A helical minibinder against a Mucilaginibacter VOC domain-containing protein

The starting design is a 78-residue minibinder that lays its second and third helices against a VOC domain-containing protein from Mucilaginibacter.

Target sequence, possibly one domain of the protein: MKIKHVTVFVSDMEEAVGFFTEKLGFSTPETIPIDKYNEVPIRINNADQYLNLVMDENKDGFKSRIILSTDDCLKDYHQLKTQGIDFKGQPQYLSSGLYAEFCDNYGNEYVLLEERDYTEV

Starting binder sequence: NLEKARRKVEAFARKYGDYFGDPDILNLVVDSFMAFAVLAKIREAFPYEYRHLRGFLLYIGKRYGAYKQVLELIEELE

In silico complex, binder last:
Amino acid sequence: MKIKHVTVFVSDMEEAVGFFTEKLGFSTPETIPIDKYNEVPIRINNADQYLNLVMDENKDGFKSRIILSTDDCLKDYHQLKTQGIDFKGQPQYLSSGLYAEFCDNYGNEYVLLEERDYTEV
Amino acid sequence: NLEKARRKVEAFARKYGDYFGDPDILNLVVDSFMAFAVLAKIREAFPYEYRHLRGFLLYIGKRYGAYKQVLELIEELE
């Protein structure tokens, strides 16, 4: 079995599509008619797996925590701050790696995680 | 002694902090050195964790052009 997508509940689809495409640099189908904004796929690069944005008008959907693997957490942290991402704190070193956290406007959480073998420095 | 280690790390931050530019990165470095000072004292029980954190500090030092300065403090703390 494989993961097809992860559901991400949002309460404003136009705003959410802007957040993922303009701030995070992810992609969506070239055109989406307004009357079909109940579910929108968001792809990270050209991966087969995707985030499925689902409209949550009543704001009773679950909150997702999504780990985004990266080769350079500090580079991504700086780039995303420049795009206006409000990180919950500075990057942190822990036994699982170097990471930084942020939220969207809907209460979903995102973690940039760099897993690097620093014993080879 | 952790108080001695803290004074050394604070002195490093005052002397070389400009290498890191961003206050958030300097805070990451300072916090990592304090964790390293503790880990170095118990490194025989946690040899992989010691090597990993030591390597992270050297990686960050190299990234910001402060490799020799970071190595000097590592050697003072271990």

On binder helix 2, Asp24 forms a hydrogen bond with target Tyr77 and a salt bridge with Lys81, while Leu28 rests against target Pro91, Gln92 and Leu98. On helix 3, His52, Leu53, Phe56 and Tyr59 cover a patch that includes target Tyr93 and Tyr118, and Arg63 pairs with target Asp72. All structures and effects here come from comparing computed models, and none is measured. Substitutions are always in the binder, and each mutant is judged against the working design, the best sequence up to that point.

The substitution L28Q is predicted to diminish binding. Leucine's packing against target Pro91, Gln92 and Leu98 disappears, and the glutamine turns to hydrogen-bond with target Gln90. Binder Asp22 and Ile25 pick up contacts nearby, but these apparently do not make up for withdrawing a hydrophobic side chain from a largely nonpolar patch.

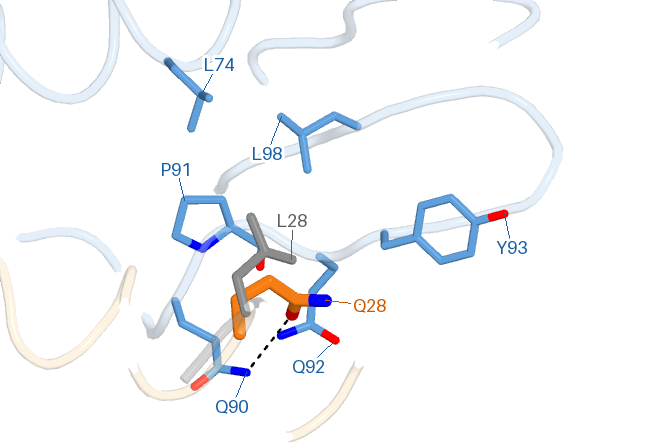
L28Q near target Gln90, Pro91, Gln92 and Leu98, with the old side chain in gray, the new one in orange and target residues in blue. Only one of the repeated predictions is pictured each time, with dashes for its possible hydrogen bonds; some don't hold up in repeat predictions, and the text doesn't count them.

D24H, one turn earlier in helix 2, is predicted to be neutral. Histidine keeps the hydrogen bond to target Tyr77 and adds one to the Gly89 backbone, but gives up the salt bridge to Lys81. Binder Asp22 now pairs with that lysine, which may explain why losing the charge is tolerated.

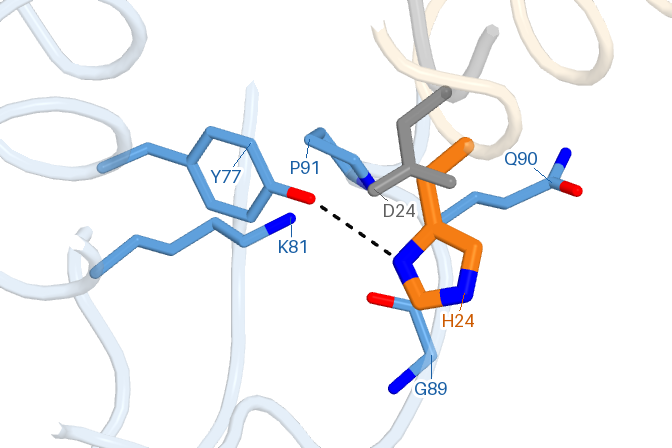
D24H with target Tyr77, Lys81, Gly89 and Gln90.

With Y48H, in helix 3, the modelled interaction is essentially unchanged. The tyrosine leans on target Thr119, whereas the smaller histidine only grazes it. This contact seems to contribute little.

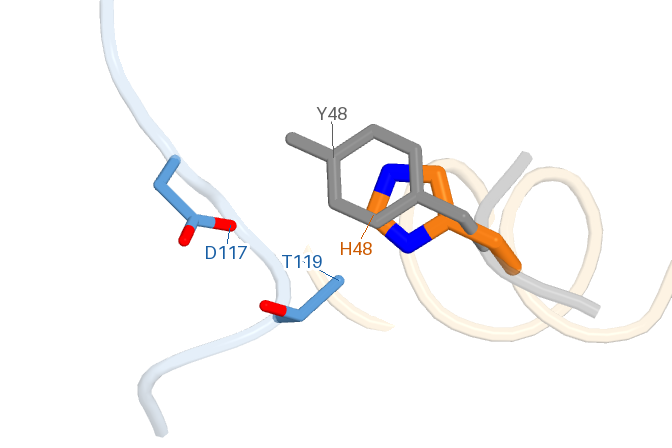
Y48H beside target Asp117 and Thr119.

The predicted effect of L58F is negligible. This helix 3 leucine just brushes target Val121, and phenylalanine finds no lasting partner, so the larger nonpolar surface goes unused.

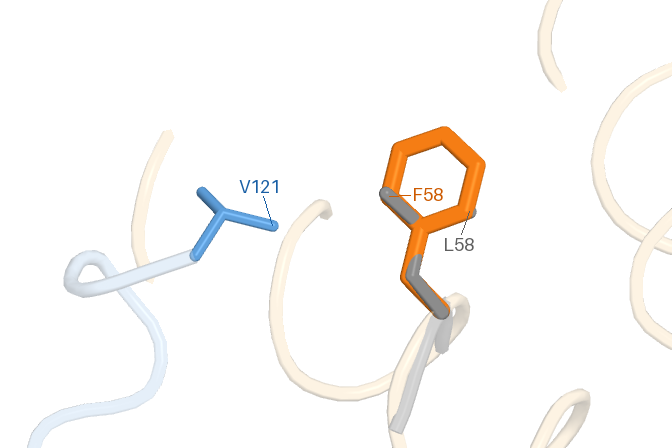
L58F and target Val121.

The double mutant D24M/F56I is predicted to be strongly deleterious. Methionine cannot reproduce the polar bonds of Asp24 to target Tyr77 and Lys81, and isoleucine lacks the broad ring that Phe56 sets against target Tyr93, Leu98 and Tyr118. The mutant cannot be placed reliably on the target, so its contacts are unknown, and the loss cannot be assigned to either substitution alone.

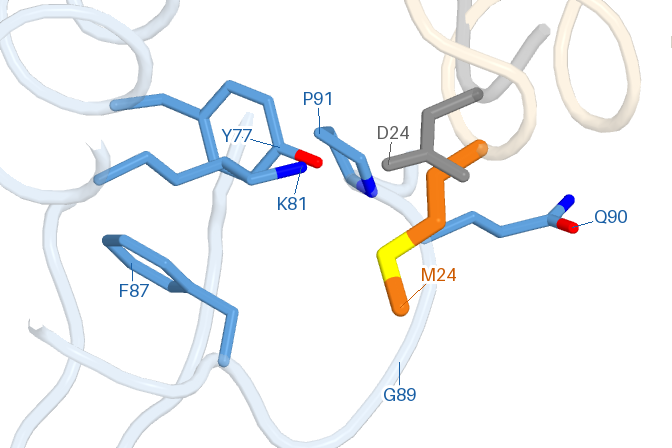
D24M with target Tyr77, Lys81 and Gln90.

With L53K, the modelled interaction gets weaker. Leu53 in helix 3 lies against target Tyr93 and hydrogen-bonds to it through the binder backbone. Lysine still touches the tyrosine, but that bond is lost, along with the contacts of binder Leu28 to target Leu98 and of binder His52 to the target Arg116 backbone. A charged side chain here probably unsettles the surrounding fit.

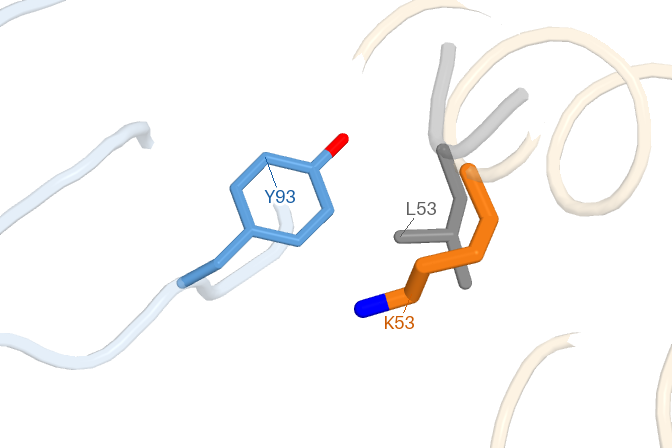
L53K against target Tyr93.

H52R/Y59R, both in helix 3, is predicted to leave binding about where it was. Arg52 retains histidine's hydrogen bond to target Tyr93 and exchanges a bond to the Arg116 backbone for bonds to the backbone of Leu94 and Ser95. Arg59 lies along target Arg116 and Tyr118 as the tyrosine did, but brings two positive charges together. A gain and a penalty may cancel, or both changes may simply be tolerated.

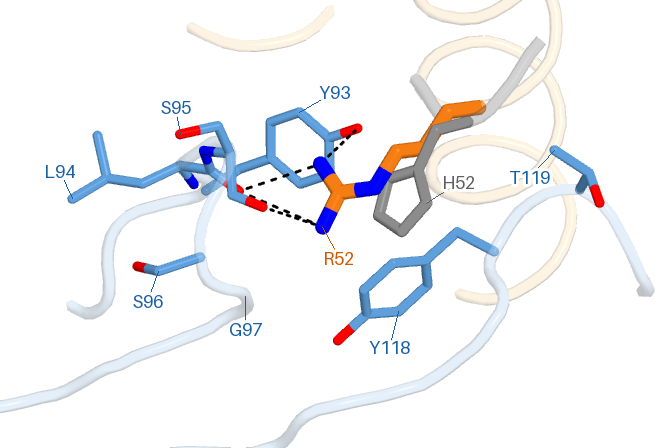
H52R among target Tyr93, Leu94, Ser95 and Tyr118.

R51H is predicted to be neutral. Arginine and histidine alike make only glancing contact with target Tyr118 and Thr119 from this helix 3 position, so the change in length and charge has little to act on.

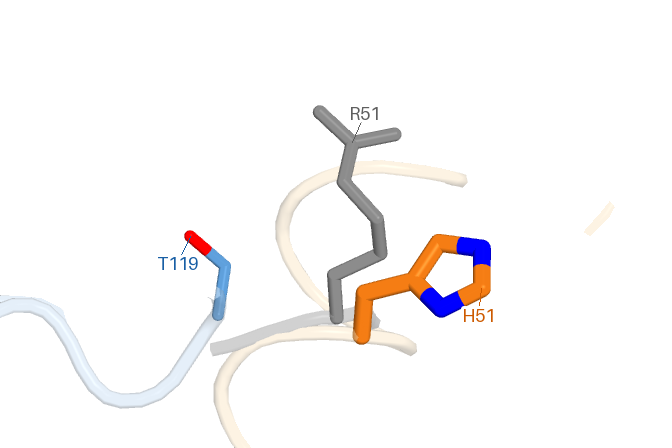
R51H near target Thr119.

For N27D, in helix 2, no appreciable change is predicted. Asparagine hydrogen-bonds to target Gln90, and aspartate stays in contact without that bond. The bond appears dispensable, as is common when water can satisfy the same groups.

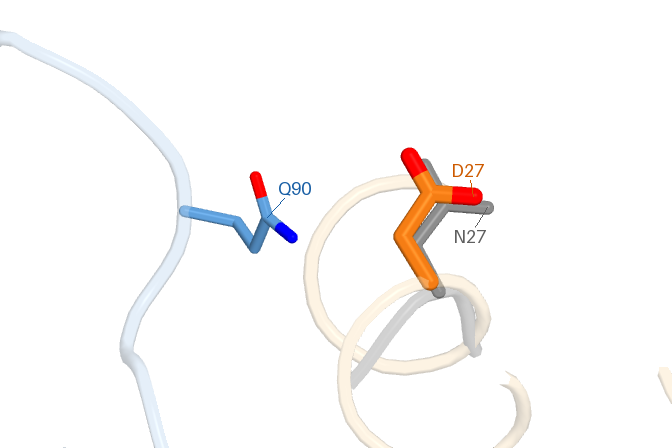
N27D beside target Gln90.

The predicted effect of L28S/L53T is negative. Ser28 hydrogen-bonds to the backbone of target Pro91 but gives up leucine's packing on Pro91, Gln92 and Leu98. Thr53 preserves both the packing and the backbone hydrogen bond to target Tyr93. Together with L28Q, this points to the loss of nonpolar bulk at position 28, although a cost from the threonine is not excluded.

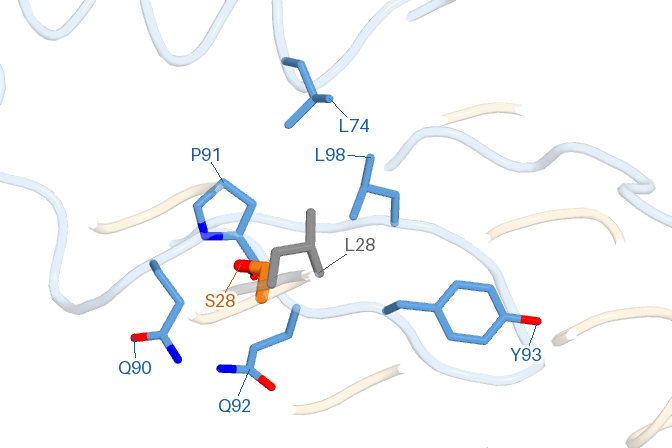
L28S with target Pro91, Gln92 and Leu98.

D24Y/L28E is predicted to diminish binding sharply. A bulky ring replaces the carboxylate that engages target Tyr77 and Lys81, and a charge replaces the leucine facing target Pro91 and Leu98. No dependable bound arrangement emerges. Stripping water from a glutamate at a nonpolar patch is a plausible cost, but its share cannot be separated from that of the tyrosine.

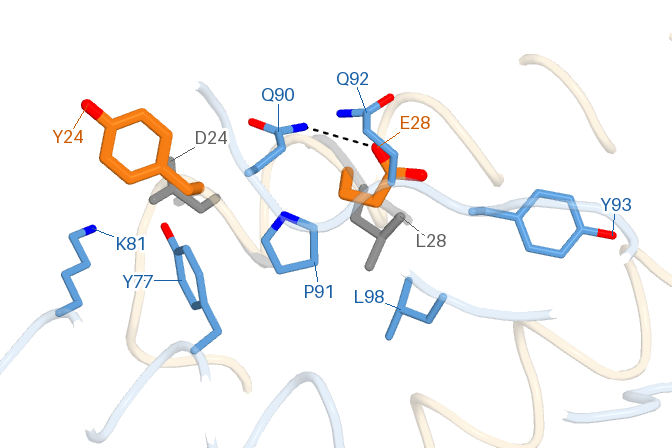
D24Y/L28E with target Tyr77, Lys81, Pro91 and Leu98.

H52N is predicted to boost binding. Asparagine keeps histidine's hydrogen bond to target Tyr93 and its contacts with Tyr118 and Thr119, but bonds to the backbone of Ser95 in place of Arg116. Binder Tyr59 gains a hydrogen bond to target Glu114, while binder Leu28 loses touch with target Leu98. Arginine also reached Ser95 in H52R/Y59R without a net gain, so that bond may not be the whole explanation, and the compact amide may let helix 3 settle better. The H52N mutant becomes the working design.

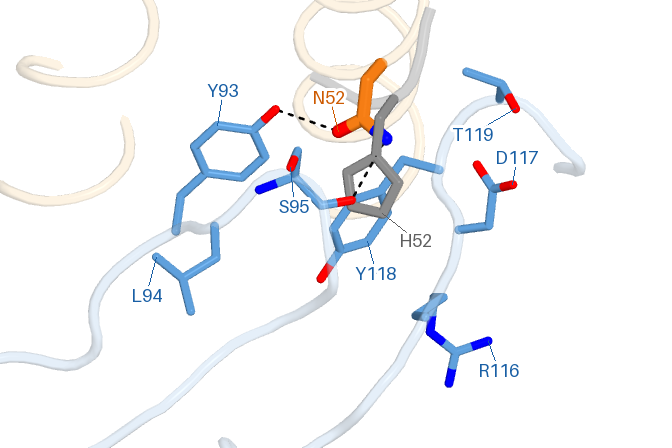
H52N among target Tyr93, Ser95, Arg116 and Tyr118.

On this background, D18N/Q69E is predicted to be neutral. The substitutions remove a negative charge from helix 1 and add one to helix 4, at positions that have no persistent contact with the target before or after.

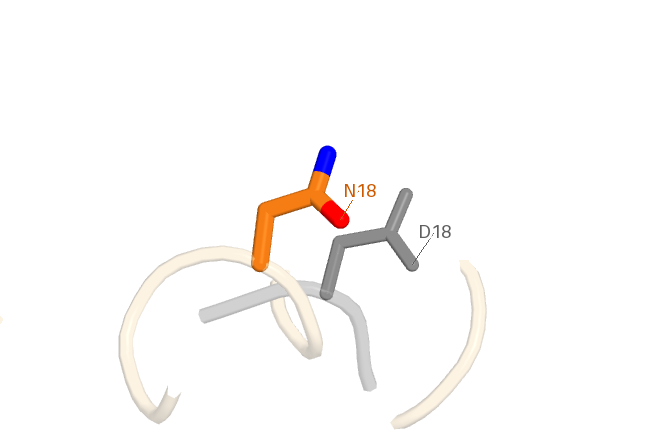
D18N, with no target residue close enough to be drawn.

With D22N/I25L, the modelled interaction gets weaker. In the working design, Asp22 in the loop before helix 2 hydrogen-bonds to target His78 and forms a salt bridge with Lys81, while Ile25 sits against target His78 and Pro91. The uncharged Asn22 holds neither partner, and Leu25 shifts to target Leu74. The lost charge pair is a likely cause, though the altered packing could also contribute.

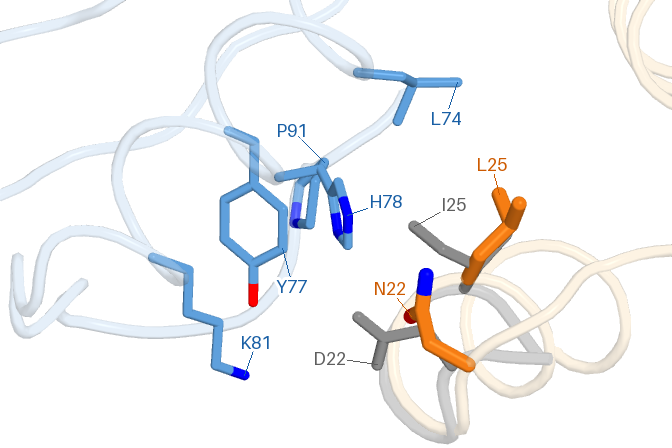
D22N/I25L with target Leu74, His78, Lys81 and Pro91.

D22L/I25S has a strongly negative predicted effect. It reverses the chemistry of the same two positions, offering a hydrocarbon to target His78 and Lys81 and a small hydroxyl group where isoleucine met Pro91. The binder's placement becomes too uncertain to read new contacts. Both mutants suggest that this site favors an acid alongside a nonpolar residue, without showing which matters more.

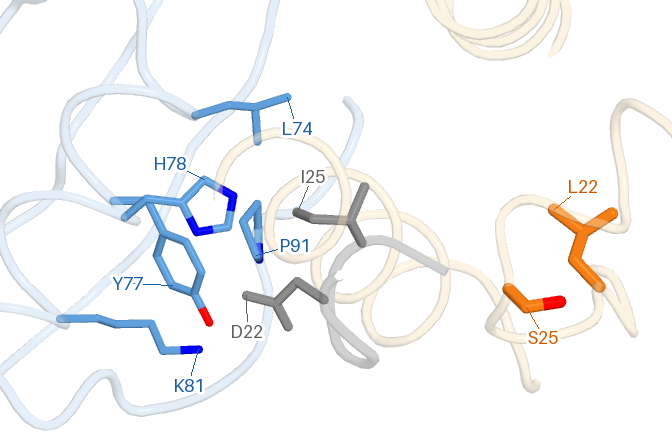
D22L/I25S laid onto the earlier design's pose, near target His78, Lys81 and Pro91.

D18N/Y19D makes no appreciable difference to predicted binding. Neither helix 1 position engages the target steadily with its old or new side chain, which is consistent with even an aromatic-to-acid change being tolerated.

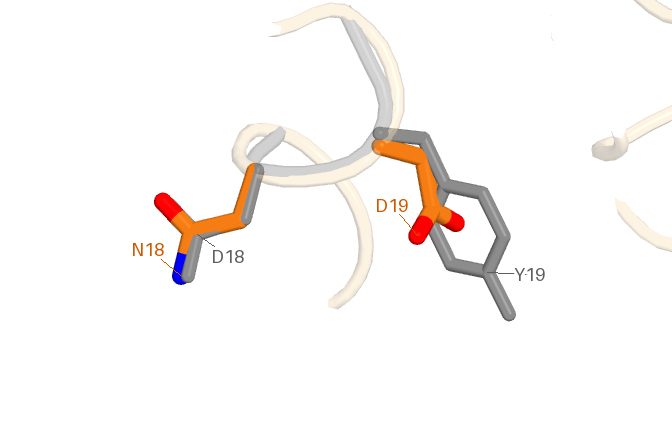
D18N/Y19D, with no target residue near enough to appear.

Y19D/L26V is predicted to be beneficial. Neither position 19 in helix 1 nor position 26 in helix 2 has a stable target contact before or after, and the differences appear elsewhere. Binder Tyr59 gains a hydrogen bond to target Arg116, and binder Asp31 loses one to target Gln90. Binder Arg63 moves its packing from target Leu74 to Asp72, also approaching the like charge of Arg116. These mixed changes do not clearly explain the gain. Because Y19D was neutral alongside D18N, a subtle repacking around Val26 is plausible, but L26V is never tested alone. Both substitutions are carried forward.

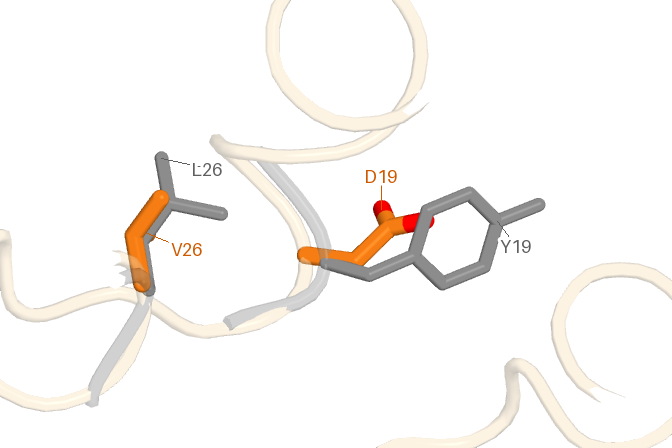
Y19D/L26V with the old binder laid onto the new pose and no target residue close enough to be drawn.

The best design overall is Y19D/L26V/H52N. It is predicted to bind far better than the starting design, and its interface is modelled with confidence.

Final binder sequence: NLEKARRKVEAFARKYGDDFGDPDIVNLVVDSFMAFAVLAKIREAFPYEYRNLRGFLLYIGKRYGAYKQVLELIEELE

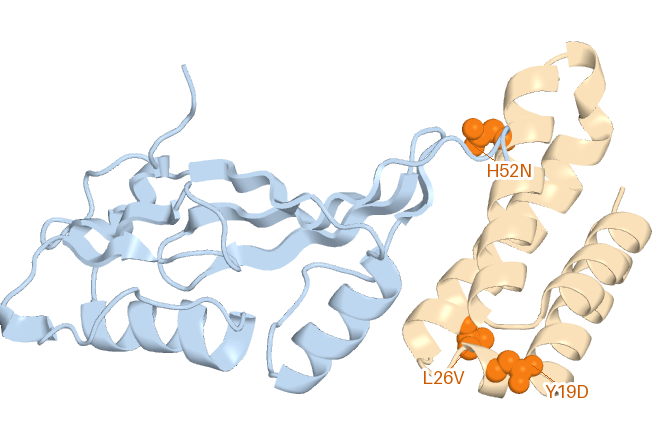
The whole final complex, with the target in pale blue, the binder in pale orange and the side chains changed by Y19D/L26V/H52N as orange spheres.

The predictions favor a binder that serves two areas of this target. In the first, binder Asp22 and Asp24 offer carboxylates to target Tyr77, His78 and Lys81, while the nonpolar Ile25 and Leu28 together cover target Leu74 and Pro91. Histidine is tolerated at position 24, where it keeps the hydrogen bond to Tyr77. In the second area, binder Leu53 and Phe56 supply hydrophobic surface around target Tyr93, Leu98 and Tyr118, and a compact amide at position 52 links target Tyr93 to the Ser95 backbone. Binder Tyr59 extends this area with hydrogen bonds to target Glu114 and Arg116, and Arg63, which was never varied, pairs with target Asp72.

Binder positions 18, 27, 48, 51, 58 and 69 accept the substitutions tried with little predicted effect. The models disfavor a polar side chain at position 28, lysine at 53, and paired changes that remove the acid at 22 while altering Ile25, or remove the acid at 24 together with Leu28 or the aromatic ring at 56.